# An antibody Fv against a Shewanella DUF5666 protein

The starting design was an antibody Fv set against the acidic strands and neighboring loops of a DUF5666 domain-containing protein from an unclassified Shewanella. All structures and binding outcomes here were computed, not measured.

Target: MKKLIKNTAIIITSSLIYLSSSAIAAEIEGVISSVDNQQQTIEIHNTKLLVDNRTRIENSRMNFSDLRPGMYVEVDYIYLNNKLVATEIDLDD

Starting design: VH: EVKLVESGGGLVKPGGSLKLSCTASGIFISLITMSWVRQIPEKRLEWVASISGSGSTSYPDSVKGRFTISRDNVRNILYLQMSSLRSEDTALYYCARRGRRGYWGQGTLVTVSS VL: DIVMTQAAFSNPVTLGTSASISCRSTKSVLSSNGIYFLYWYLQKPGQSPQLLIYQLSNRASGVPDRFSSSGSGTDFTLRISRVEAEDVGVYYCAQTDDGRWTFGGGTKLEIK

With each chain numbered sequentially, heavy-chain Leu31, Ile32 and Thr33 lay along the target strand from Glu27 to Glu29. Heavy-chain Arg97, Arg98, Arg100 and Arg101 formed salt bridges from CDR-H3, while the light chain held the target's tail, Leu91 to Asp93.

## Light-chain threonine 96 to lysine

This mutation left predicted binding about the same. A hydrogen bond to target Asp93 gave way to salt bridges with Glu74 and Asp92, but the pose shifted and heavy-chain Arg98 lost its own bridges, perhaps cancelling the gain.

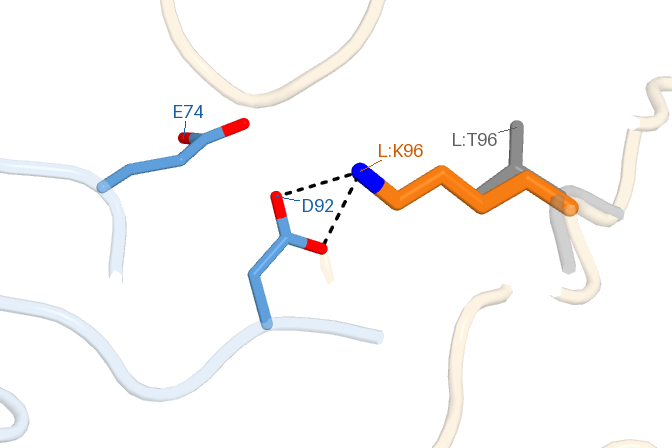
Light-chain threonine 96 (gray, overlaid on the new pose) to lysine (orange), with target Glu74 and Asp92 (blue). Throughout, dashed lines are the polar contacts of just the one model drawn; only those that persist from model to model count as bonds in the text.

## Heavy-chain arginine 98 to tyrosine

Tyrosine was predicted to impair binding severely. Arginine had bridged target Glu29 and Asp93 and hydrogen-bonded to Tyr72. Losing its charge probably mattered, although the mutant could not be placed reliably.

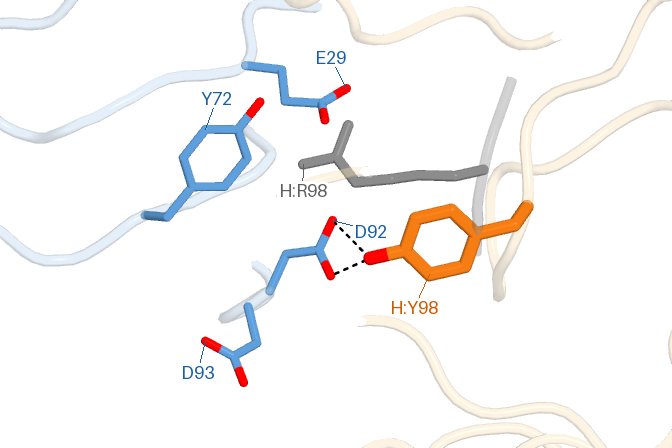
Heavy-chain arginine 98 to tyrosine, with target Glu29, Tyr72 and Asp93.

## Light-chain aspartate 97 to histidine

Predicted binding improved, making this mutant the current lead. Aspartate had only grazed target Asp93, whereas histidine made a backbone hydrogen bond to it. Removing a negative charge beside the acidic tail may also have helped.

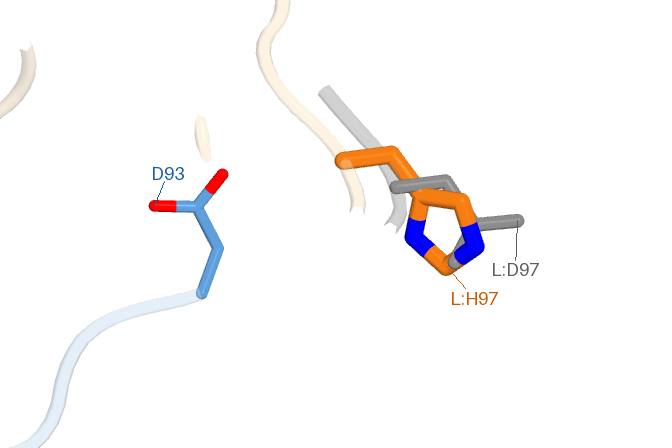
Light-chain aspartate 97 to histidine, with target Asp93.

## Light-chain glutamine 55 to arginine

Arginine here was predicted to impair binding. It gained salt bridges to target Glu58 and Asp90 but gave up glutamine's hydrogen bond to the Leu91 backbone, which may have been worth more than added charge.

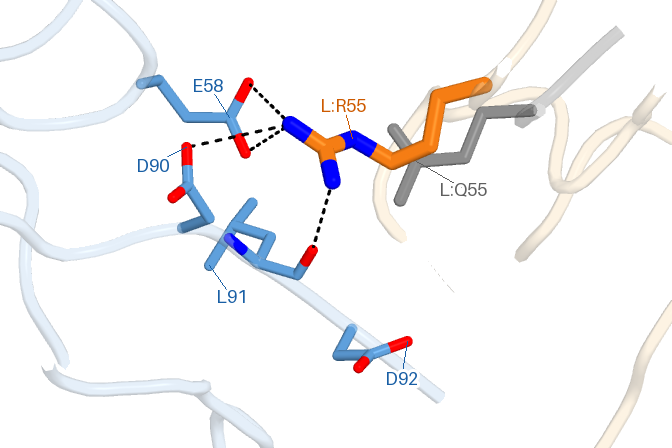
Light-chain glutamine 55 to arginine, with target Glu58, Asp90 and Leu91.

## Heavy-chain threonine 33 to phenylalanine

This mutation sharply impaired predicted binding. Threonine had hydrogen-bonded to target Glu29 and Tyr72; phenylalanine bonded to Glu29 through its backbone and rested against Tyr72. The ring was plausibly too bulky here.

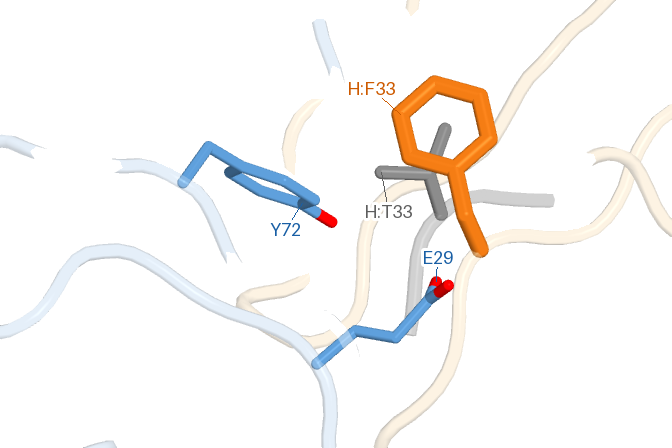
Heavy-chain threonine 33 to phenylalanine, with target Glu29 and Tyr72.

## Heavy-chain threonine 33 to isoleucine

Isoleucine made little difference to predicted binding. It packed against target Glu29 and made a backbone hydrogen bond to it. The Tyr72 bond was lost here too, suggesting that size explained phenylalanine's penalty.

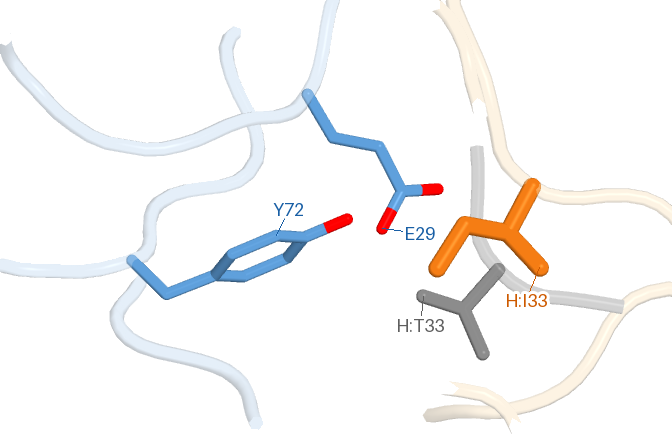
Heavy-chain threonine 33 to isoleucine, with target Glu29 and Tyr72.

## Heavy-chain leucine 31 to phenylalanine

The larger residue was predicted to impair binding. Both versions touched target Ile28 and paired backbones with Glu29, so these contacts did not explain the loss.

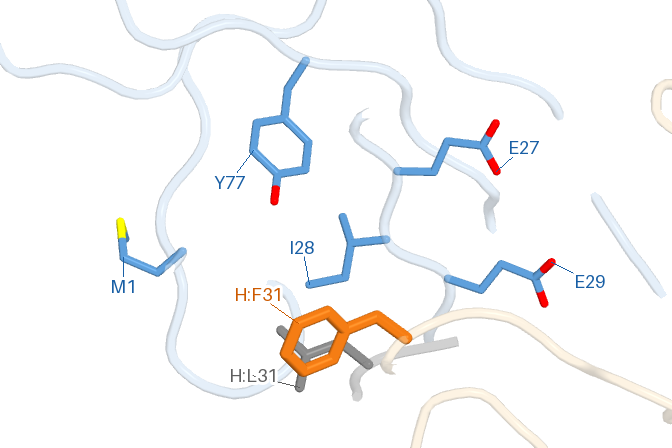
Heavy-chain leucine 31 to phenylalanine, with target Ile28 and Glu29.

## Heavy-chain glycine 26 to arginine

Predicted binding was essentially unchanged. Glycine had skimmed target Ala23 to Ala25, and arginine merely brushed Ser22 and Ile24, finding no acidic partner.

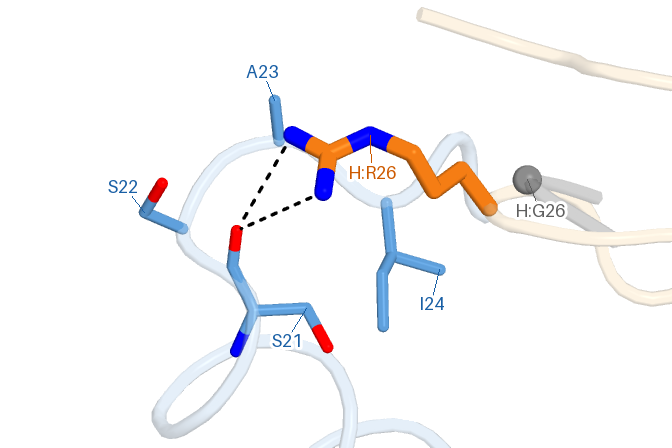
Heavy-chain glycine 26 to arginine, with target Ser22, Ala23 and Ile24.

## Heavy-chain arginine 98 to histidine

Against the current lead, histidine was predicted to impair binding. Arginine's links to target Glu29, Tyr72 and Asp93 vanished without any stable replacement. Like tyrosine, the mostly neutral histidine probably could not substitute for a long, positive side chain.

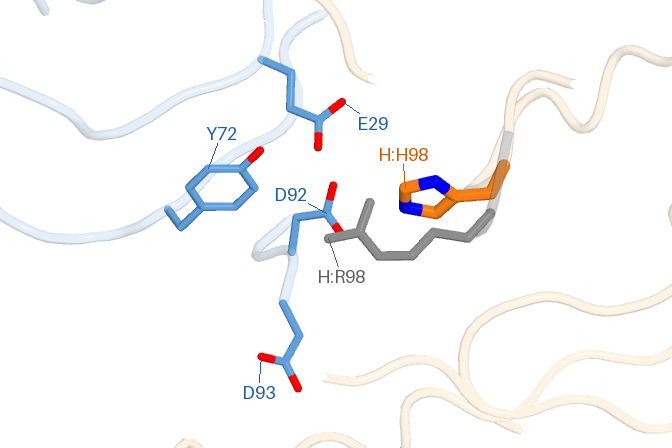
Heavy-chain arginine 98 to histidine, with target Glu29, Tyr72 and Asp93.

## Heavy-chain isoleucine 32 to phenylalanine

A large loss of predicted binding followed this mutation. The ring kept isoleucine's packing against target Glu27 and Glu29 and added Ile28, so the contacts offered no clear cause; its shape may have fitted poorly.

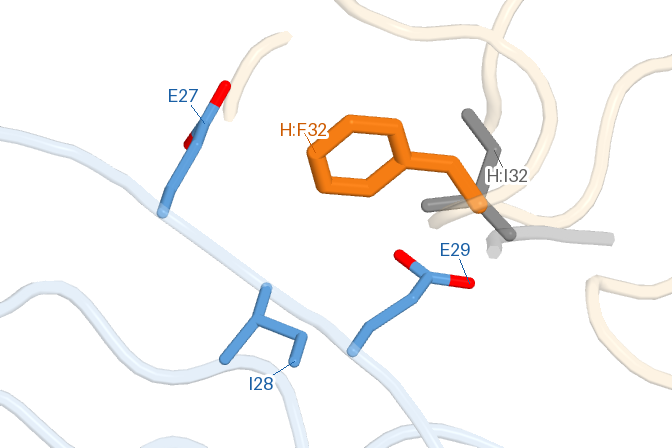
Heavy-chain isoleucine 32 to phenylalanine, with target Glu27, Ile28 and Glu29.

## Heavy-chain arginine 101 to isoleucine

Isoleucine was predicted to impair binding greatly. Arginine had bridged target Glu27, Glu74, Asp76 and Glu88, while its replacement scarcely reached Glu27. A hydrophobic group presumably suited these carboxylates badly.

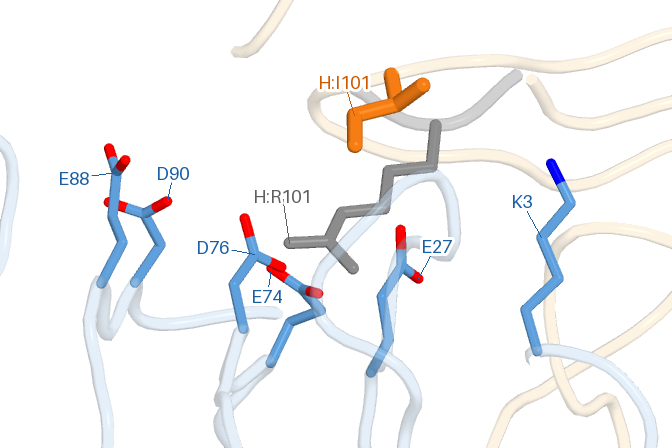
Heavy-chain arginine 101 to isoleucine, with target Glu27, Glu74, Asp76 and Glu88.

## Heavy-chain isoleucine 32 to alanine

Alanine strongly impaired predicted binding, and the mutant's pose was uncertain. A methyl group probably could not replace isoleucine's packing against target Glu27 and Glu29. Together with phenylalanine, this suggested a narrow size tolerance.

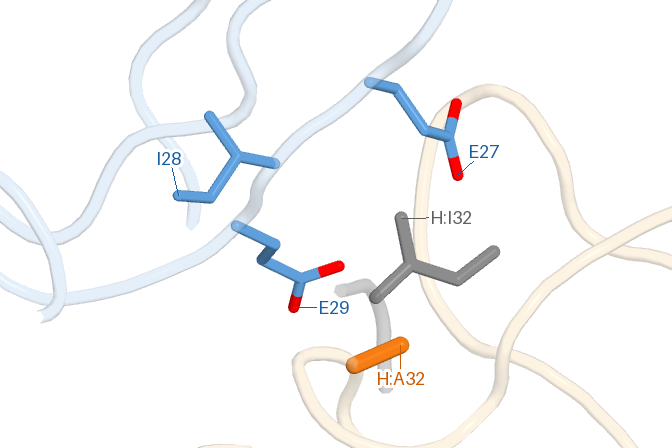
Heavy-chain isoleucine 32 to alanine, with target Glu27, Ile28 and Glu29.

## Heavy-chain serine 54 to glycine

This mutant was predicted to bind about as well as the current lead. Serine's packing against target His45 became a backbone hydrogen bond, apparently an even trade.

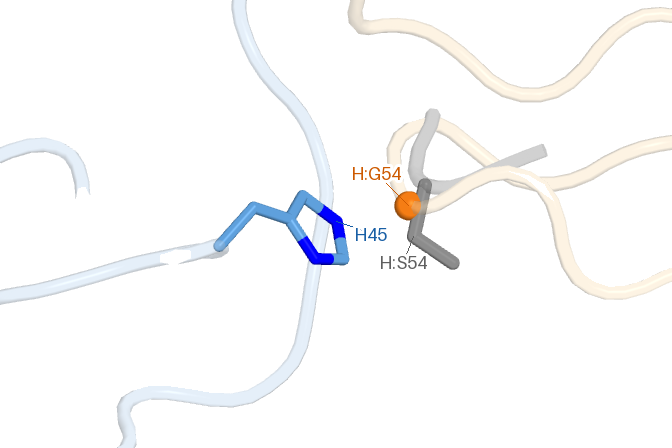
Heavy-chain serine 54 to glycine, with target His45.

## Heavy-chain serine 54 to tyrosine

Tyrosine was predicted to improve binding and joined light-chain His97 in the current lead. Where serine had touched only target His45, tyrosine also covered Gly30 and hydrogen-bonded to the Val31 backbone. The pose shifted, and heavy-chain Leu31 and Ile32 gained packing, so a longer grip on the strand probably contributed.

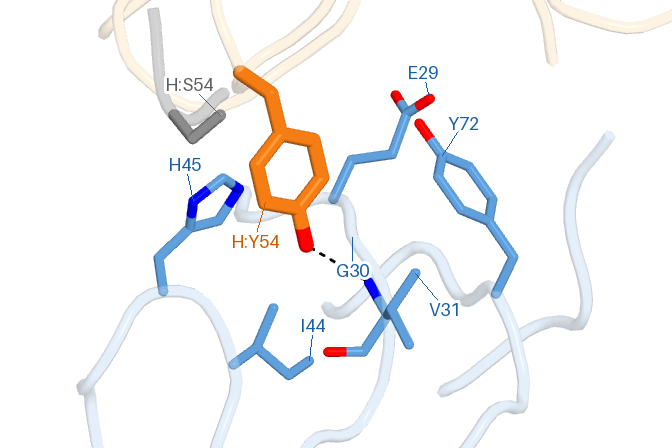
Heavy-chain serine 54 to tyrosine, with target Gly30, Val31 and His45.

## Light-chain phenylalanine 37 to tyrosine

Adding a hydroxyl hardly moved predicted binding. The ring still lay against the target's tail and gained a hydrogen bond to the Leu91 backbone. Target Asp93 exchanged partners, losing heavy-chain Arg98, which may have offset that bond.

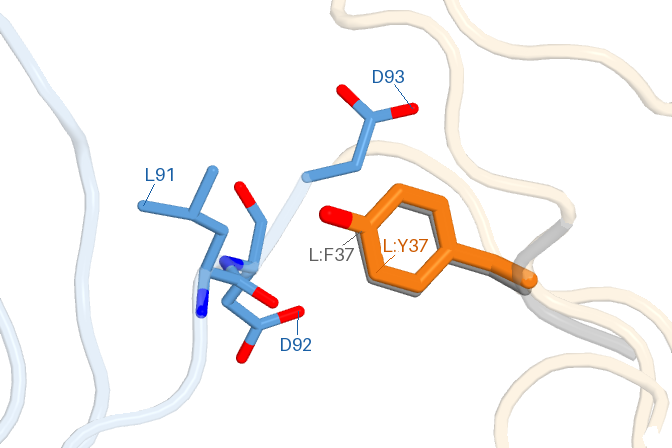
Light-chain phenylalanine 37 to tyrosine, with target Leu91, Asp92 and Asp93.

## Heavy-chain arginine 101 to asparagine

This mutation was predicted to improve binding and was kept. In the current lead, arginine had bridged target Glu27 and Asp76 but sat near the positive Lys3. Asparagine held both acids through hydrogen bonds, which isoleucine's side chain could not offer in the earlier lead, and probably relieved the repulsion. Light-chain Asn58 also gained a hydrogen bond to target Arg61.

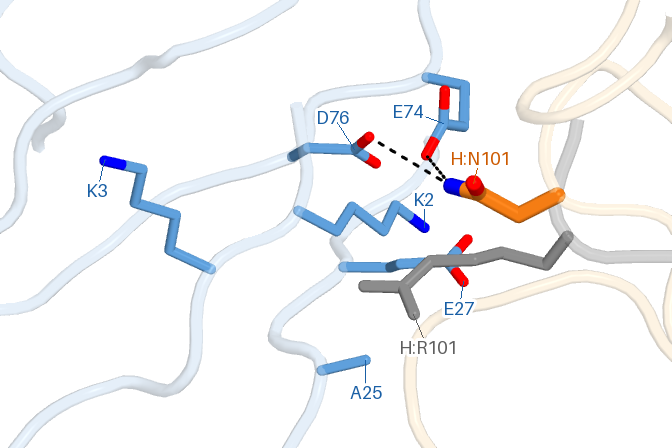
Heavy-chain arginine 101 to asparagine, with target Lys3, Glu27 and Asp76.

## The resulting design and the target's preferences

The best design combined light-chain aspartate 97 to histidine, heavy-chain serine 54 to tyrosine and heavy-chain arginine 101 to asparagine. It was predicted to bind far better than the start, with a confidently modelled interface.

Final design: VH: EVKLVESGGGLVKPGGSLKLSCTASGIFISLITMSWVRQIPEKRLEWVASISGYGSTSYPDSVKGRFTISRDNVRNILYLQMSSLRSEDTALYYCARRGRNGYWGQGTLVTVSS VL: DIVMTQAAFSNPVTLGTSASISCRSTKSVLSSNGIYFLYWYLQKPGQSPQLLIYQLSNRASGVPDRFSSSGSGTDFTLRISRVEAEDVGVYYCAQTHDGRWTFGGGTKLEIK

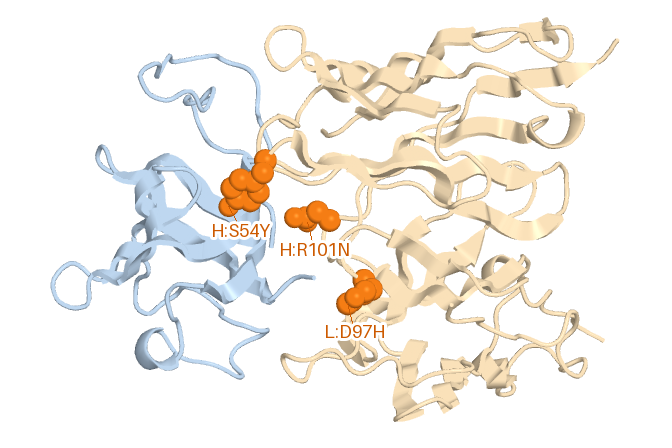
The final complex, with the target pale blue, the binder pale orange and the mutated side chains as orange spheres.

Along the target strand from Glu27 to Val31, the predictions favored medium aliphatic side chains at heavy-chain positions 31 and 32, a compact branched one at 33 and tyrosine at 54. Over the acidic face, heavy-chain Arg97, Arg98 and Arg100 supplied the salt bridges, though only Arg98 was tested. Heavy-chain position 101 did best with a neutral hydrogen-bond donor. At the target's tail, the predictions favored light-chain Gln55 and His97 and accepted either phenylalanine or tyrosine at light-chain position 37.

They disfavored phenylalanine at heavy-chain positions 31 to 33, alanine at 32, replacement of Arg98 and a hydrophobic residue at 101. Despite the target's acidity, no added lysine or arginine improved predicted binding, so placement appeared to matter more than total charge.